Scientist: The target is a 4'-phosphopantetheinyl transferase domain-containing protein from Lysinibacillus.

Target sequence: MTKCNQLNIYLYKTQHVNKYNSDLFKRFLLLKEAGLADVQFQYGPYGKPFVHVPDVHFNISHSGQYLAGAVSTCSFIGIDIERIKPIDFDCIDFFMSEKEISYFKEIRLKEEKLDYFYTIWTLKEAYSKMLGMGLHMKLTEISMDNQQIKPTLKDVFCHSIRVDNLYRLSLICSQEMNLNVIHITEDLIIQELKHNQFI

Starting nanobody, numbered sequentially: EVQLVESGGGLVQTGDSLRLSCAASGSTSGISSSAWFRQAPGKQRELVARVDNDGSTYYADFAKVRFTISRDTAKQTVYLQMSSLRPEDTAVYYCAVPKGIDVYWGQGTQVTVSS

In silico complex, binder last:
């Protein structure tokens, strides 16, 4: 099992995300990181899966060809991955703070605007997921400082990276964690699950 | 898919009041917020006011005193009450709602304020 101050972030690239490979991925995460082989998932009002196991926190996200996920026994976590694609920036008034909008409008290069946009979006989505608040979260009242990725709230630890230069992955933790990003394949997932279940 | 239909625009005189309405239909579940934007000729579209699901509101500086956003949940309708209208309020007013990273827009309603 991973040390309490360490967090493995798993990235599973597949041609098509579907119910079966998402279920395999969730089972793999809980088995590998928490030693749980036979879990019953429950779902919140917005479709977020959870388990009734004390001190086991997990979160998943998918976009395009990626499933991303992590499990911690020490920290609340939220994770979000998004494929970076050209969009109209009309939605910034619904999730960016006034400070973030001001900074966003000063960015001149479209590629940098797009990168900032997805960084803020994925961080705020990850934070909302860590708190389990979904659509009830007032995202415009929170500033995720650019460059430092520091929220205005204390005891929130933010991390954000590019994946394949085509995706933005963000993670929020309730305590400081040492992160490790692990790319896995379907074959590894199946192999791990077979070793722990007769199939 | 969400459909938004604005109404209540028109030609008015400086100092008049107007109430704009935005009726939402279709797949309205998952909508966390509703807003009014406006776009004057030759200008960028700008936020006027936003109302969140808990009833909290936000107003652009030019709107804070003169405009009121409100929502009738039973009718799935969002209103913008505009008072003390000025010629610079002349614009097409758009209703908007977010669904995730996407924004759904109405077709807009024209407000023209003459001196």
């Amino acid at each position: 099992m991973t040390k309490c101050n360490q967090l493995n972030i798993y990235l599973y690239k597949t041609q098509h995300v579907n119910k079966y490979n998402s279920d395999l991925f969730k089972r793999f995460l809980l088995l590998k990181e928490a030693g749980l082989a036979d879990v019953q998932f429950q779902y919140g009002p917005y479709g977020k899966p959870f388990v009734h196991v004390p001190d086991v926190h997990f979160n998943i996200s998918h976009s395009g060809q990626y499933l991303a996920g992590a499990v911690s026994t020490c920290s609340f976590i939220g994770i979000d991955i998004e494929r970076i694609k050209p969009i109209d920036f009309d939605c910034i008034d619904f999730f960016m703070s006034e400070k973030e909008i001001s900074y966003f409008k000063e960015i001149r290069l479209k590629e940098e605007k797009l990168d900032y946009f997805y960084t803020i979006w994925t961080l705020k989505e990850a934070y909302s997921k860590m708190l389990g608040m979904g659509l009830h979260m007032k995202l415009t009242e929170i500033s995720m400082d650019n460059q430092q990725i520091k929220p205005t709230l204390k005891d929130v630890f933010c991390h954000s990276i590019r994946v394949d230069n085509l995706y933005r992955l963000s993670l929020i933790c309730s305590q400081e964690m040492n992160l490790n990003v692990i790319h896995i394949t379907e074959d590894l997932i199946i192999q791990e699950l077979k070793h722990n279940q007769f199939i | 898919e969400v459909q938004l239909v604005e109404s209540g625009g028109g030609l008015v005189q400086t100092g008049d009041s107007l109430r704009l309405s935005c009726a939402a239909s279709g797949s309205t579940s998952g909508i966390s917020s509703s807003a009014w934007f406006r776009q004057a000729p030759g200008k960028q579209r700008e936020l006027v006011a936003r109302v969140d699901n808990d009833g909290s509101t936000y107003y652009a500086d030019f709107a804070k005193v003169r405009f009121t956003i409100s929502r009738d949940t039973a009718k799935q309708t969002v209103y913008l009450q505009m008072s003390s209208l000025r010629p610079e309020d002349t614009a097409v007013y758009y209703c908007a709602v977010p669904k995730g990273i996407d924004v759904y827009w109405g077709q807009g309603t024209q407000v023209t304020v003459s001196s």

Colleague: All structures and effects on binding here are computed predictions, not measurements.

Scientist: Would S32D+I101N be considered an affinity-maturing pair of changes?

Colleague: No, predicted affinity erodes sharply, and the mutant has no reliable pose. The binder's Ile101, in CDR3, lay against target Ile87, Phe117, Tyr118 and Trp121, while Ser32 in CDR1 grazed target Leu135. Polar replacements probably suit these greasy surfaces poorly, though either could be responsible. The starting design remains the template, our best so far.

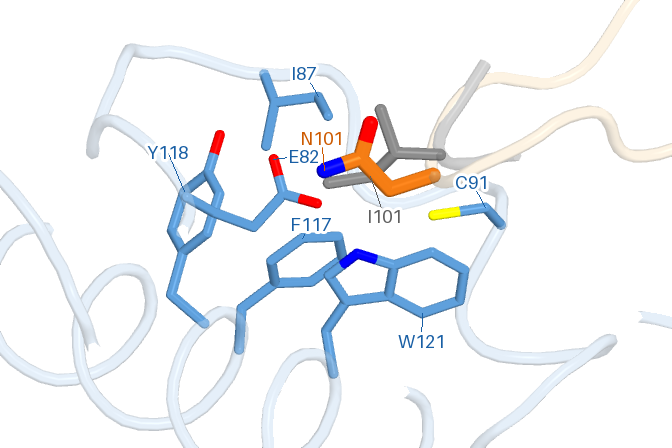
I101N near target Ile87, Phe117, Tyr118 and Trp121, with the old side chain gray, the new one orange and target residues blue. In every panel, a dashed line is a polar contact in that particular model; the discussion ignores those that don't recur across predictions.

Scientist: Should N53F go into the affinity-maturation round?

Colleague: Yes, it is predicted to boost binding. Asn53 in CDR2 had no stable contact, whereas phenylalanine rests against the target's His136, Met137 and Lys138. Covering that loop with a ring plausibly outweighs the binder's Arg50 losing its packing against target Thr140. This mutant becomes the template.

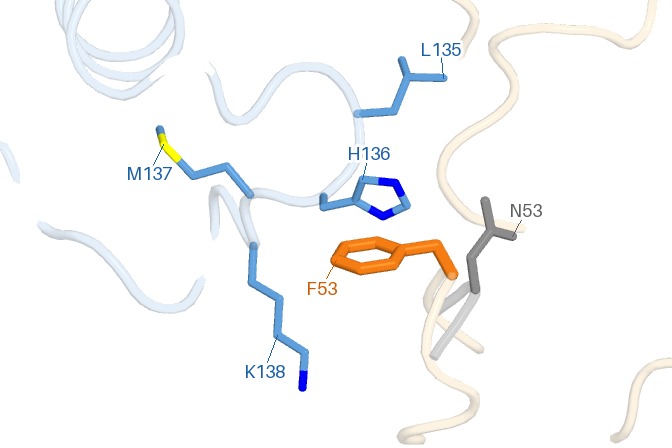
N53F beside target Leu135, His136, Met137 and Lys138.

Scientist: Is binding gained or reduced with S33I?

Colleague: Neither; predicted binding is about the same. Both side chains at this CDR1 position touch target Phe94. The binder's Ser32 picks up target Leu135, and Arg50 trades packing on Phe94 for Thr140, apparently to no net benefit. The template stays.

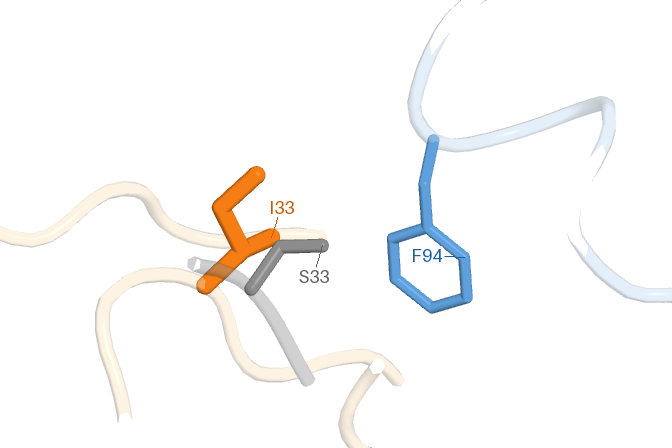
S33I beside target Phe94.

Scientist: Does S33A+D52E strengthen binding?

Colleague: Yes, in the prediction it does. Ala33 keeps serine's contact with target Phe94, and Glu52 in CDR2 only brushes target Thr140, as aspartate did. The binder's Phe53 gains target Leu135 and leaves Lys138. That hydrophobic pairing may help, but neither change can be credited alone. Both enter the template.

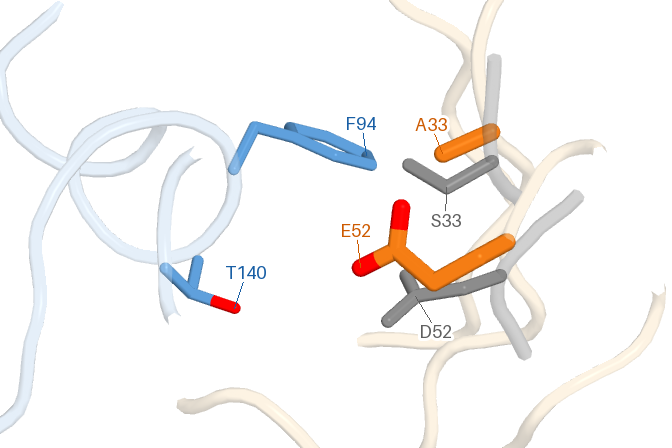
S33A+D52E with target Phe94 and Thr140.

Scientist: What would you expect V97L to do to binding, if anything?

Colleague: Probably weaken it. Val97 in CDR3 skimmed target Phe94, and leucine has no lasting contact. Despite gains at target Leu135 and Asp90, the binder's Pro98 and Val103 leave target Phe95, and framework Arg45 loses its salt bridge to Asp90. Leucine may shift the loop, so valine stays.

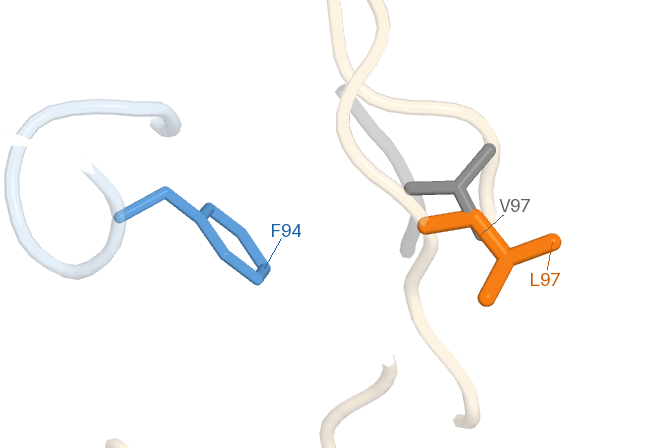
V97L near target Phe94.

Scientist: Does the A35T+Y58H mutant bind more tightly than the template?

Colleague: No, it is predicted to bind far less tightly. Thr35 in CDR1 still meets target Phe94, but His58 in CDR2 loses tyrosine's hydrogen bond to target Glu98. The binder's Leu47, Arg50 and Ala96 also lose contacts. Crowding at Phe94 or the missing bond could be responsible, and neither change is kept.

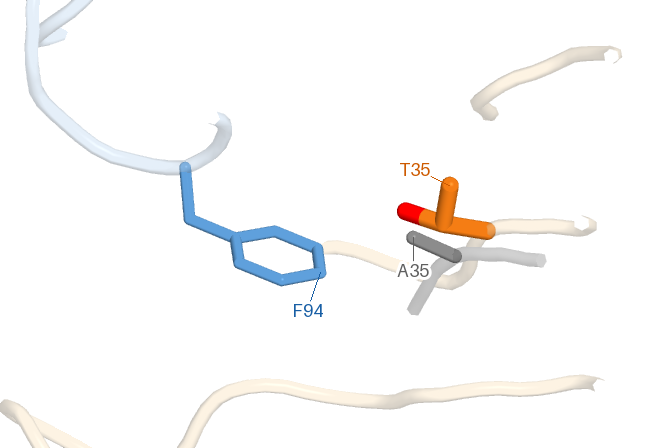
A35T beside target Phe94.

Scientist: Would P98Y count as affinity-maturing?

Colleague: No, computed affinity falls steeply. Pro98 in CDR3 sat against target Phe94 and Phe95, and with tyrosine no dependable pose emerges. A broad, rigid ring may not fit beside those two. The template is unchanged.

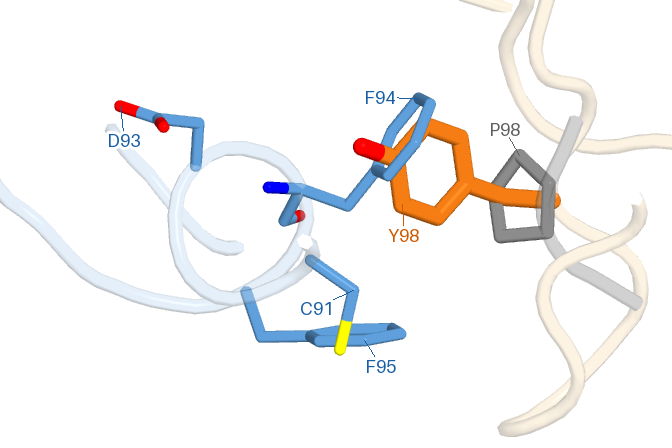
P98Y laid onto the earlier design's pose, near target Cys91, Asp93, Phe94 and Phe95.

Scientist: Should R50H go into the maturation round?

Colleague: No, it is predicted to undermine binding severely. Arg50 in CDR2 hydrogen-bonds to the target's Asp93 backbone and Thr140 while lying against Phe94. Histidine hardly reaches Asp93 and Phe94, and CDR3 loses contacts with target Phe94 and Phe95. It seems too short to span the site, so arginine stays.

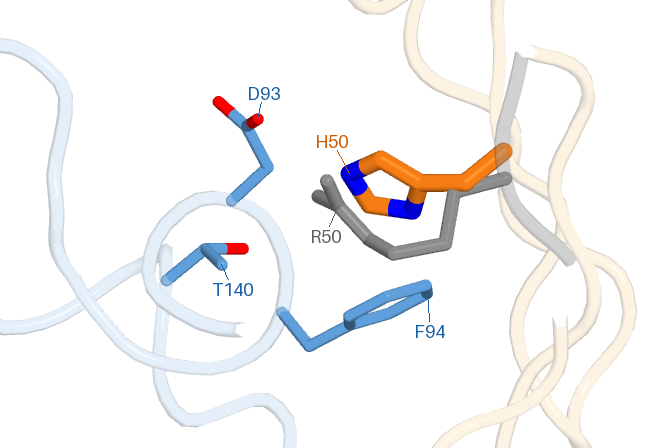
R50H with target Asp93, Phe94 and Thr140.

Scientist: Is binding gained or reduced with R50Q?

Colleague: Greatly reduced in the prediction, with no convincing pose. Glutamine can donate hydrogen bonds, but lacks arginine's length and charged guanidinium group, which probably let it bridge target Asp93 and Thr140. The template stands.

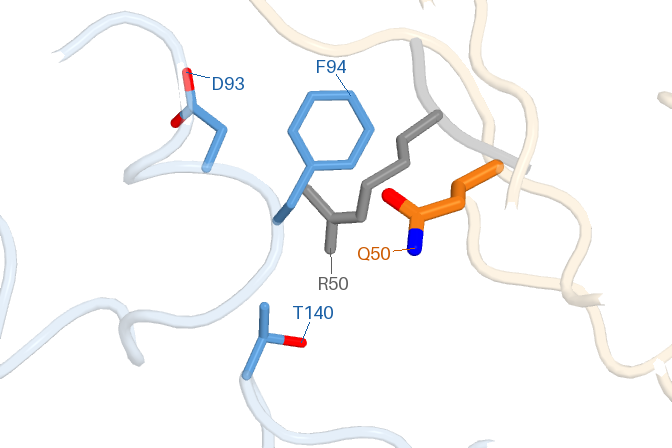
R50Q with target Asp93, Phe94 and Thr140.

Scientist: Does R50S+I101M strengthen binding?

Colleague: No, modelled binding gets much weaker. Ser50 keeps none of arginine's contacts, and the binder's Asp54 loses its salt bridge to target Lys138. Met101 retains target Phe117, Tyr118 and Trp121 and adds Glu82 and Ile87. Given the other substitutions at 50, losing arginine is the likelier cause, and methionine's own effect is unknown. Neither is kept.

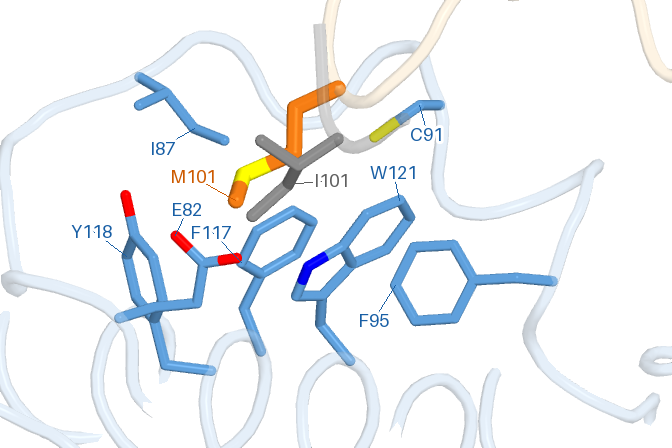
I101M among target Glu82, Ile87, Phe117, Tyr118 and Trp121.

Scientist: What would you expect from S56Y?

Colleague: Probably much weaker binding. Ser56 in CDR2 hydrogen-bonds to target Lys138, whereas tyrosine only leans against it. A small hydroxyl may suit the lysine better, though that swap alone hardly explains so large a drop. Serine stays.

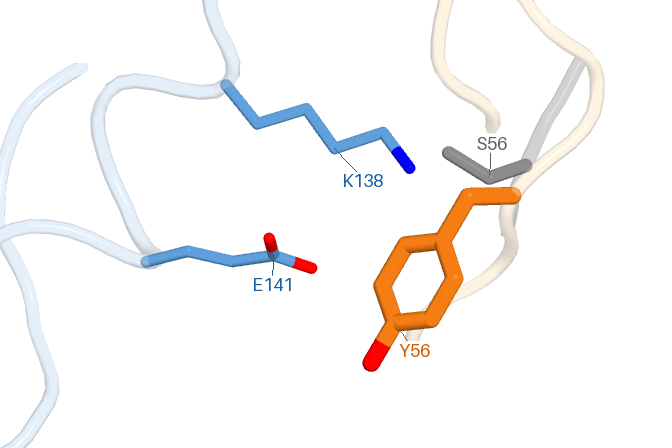
S56Y near target Lys138 and Glu141.

Scientist: Does G30L+S32A bind more tightly than the template?

Colleague: No, less tightly, as modelled. Gly30 and Ser32 in CDR1 both brushed target Leu135, and neither replacement holds a contact. The binder's Phe53 also loses Leu135, while Pro98 and Val103 lose target Phe95. The loop may depend on glycine's flexibility or serine's hydroxyl, so the template keeps both.

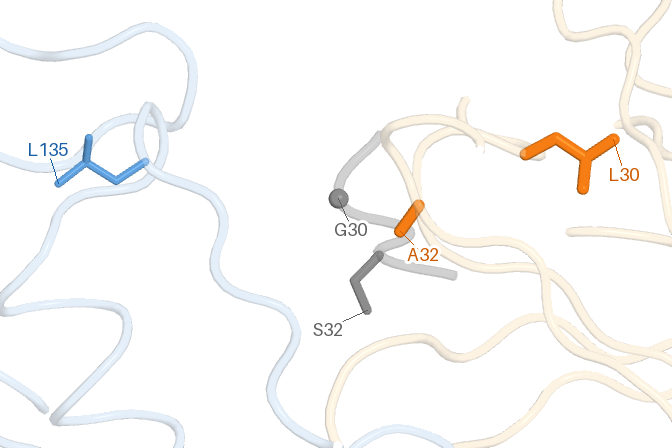
G30L+S32A near target Leu135.

Scientist: Would I101V be an affinity-maturing change?

Colleague: No, it erodes predicted affinity. Valine still touches target Phe117 and Trp121 but loses Tyr118. One carbon smaller, it probably fills this aromatic patch less completely. Isoleucine stays.

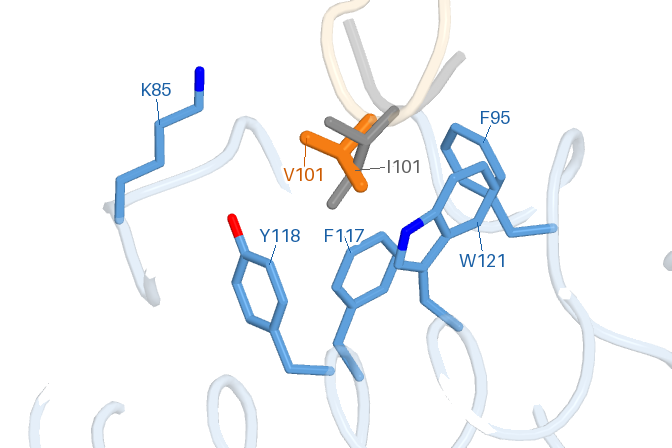
I101V near target Phe95, Phe117, Tyr118 and Trp121.

Scientist: Should P98R go into the maturation round?

Colleague: Yes, computed binding improves. Arginine keeps proline's contacts with target Phe94 and Phe95 and extends to Leu139. No new salt bridge appears, so the benefit may come from a long, flexible chain that fits where tyrosine's ring apparently does not. This becomes the template.

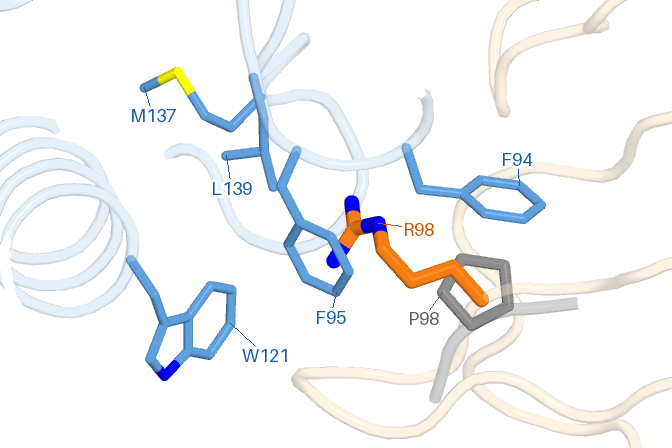
P98R with target Phe94, Phe95, Trp121, Met137 and Leu139.

Scientist: Is binding gained or reduced with A35I?

Colleague: Predicted binding is heavily reduced, and the mutant finds no credible pose. Ala35 sits directly against target Phe94, probably leaving no room for a branched side chain. That also fits the earlier mutant containing threonine there. Alanine stays.

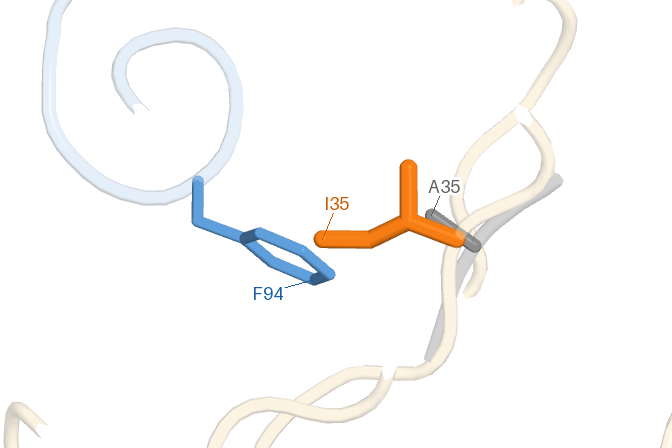
A35I laid onto the earlier design's pose, beside target Phe94.

Scientist: Does F53R strengthen binding?

Colleague: No, it is predicted to weaken it drastically, leaving no trustworthy pose. The binder's Phe53 covered target Leu135 and His136. Arginine removes that ring and brings positive charge near target Lys138, either of which could hurt. The template keeps phenylalanine.

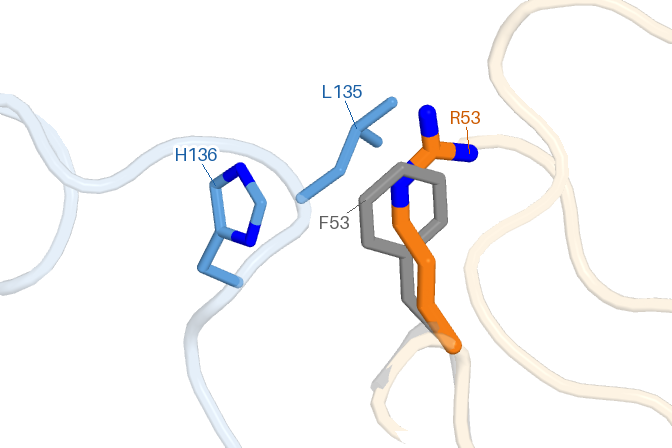
F53R beside target Leu135 and His136.

Scientist: Which design comes out best overall?

Colleague: The one carrying S33A+D52E+N53F+P98R. It is predicted to bind far better than the start, with a confidently modelled interface.

Final sequence: EVQLVESGGGLVQTGDSLRLSCAASGSTSGISASAWFRQAPGKQRELVARVEFDGSTYYADFAKVRFTISRDTAKQTVYLQMSSLRPEDTAVYYCAVRKGIDVYWGQGTQVTVSS

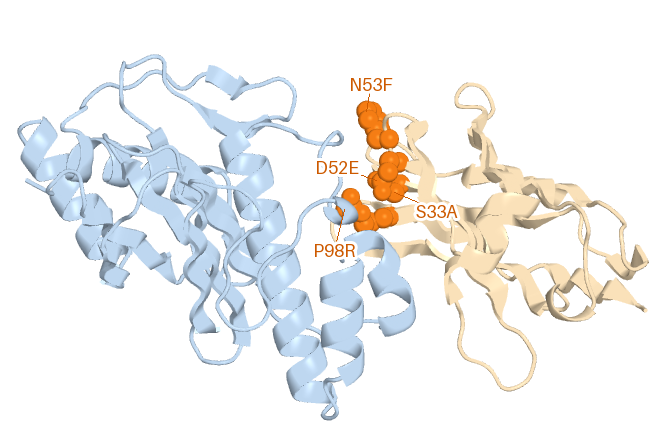
The final complex, with the target pale blue, the binder pale orange and side chains that differ from the start as orange spheres.

Scientist: What does this target want from a binder?

Colleague: The predictions favor a close fit around target Phe94, provided by the binder's small Ala33, Ala35 and Ala96 together with Phe37 and Val103. They favor Arg50 bridging the target's Asp93 backbone and Thr140, and a long, flexible Arg98 spanning target Phe94, Phe95 and Leu139.

On the flanks, they favor Ile101 against the target's aromatic Phe117, Tyr118 and Trp121, and Phe53 over target Leu135 and His136. Salt bridges join the binder's Arg45 to target Asp90 and its Asp54 to target Lys138, although neither binder residue is varied here.

They argue against shortening Arg50 or Ile101, branching at 35, leucine at 97, tyrosine at 56 or 98, and arginine at 53. Added bulk is favored only in particular spots, where it reaches more target surface without apparently crowding the fit.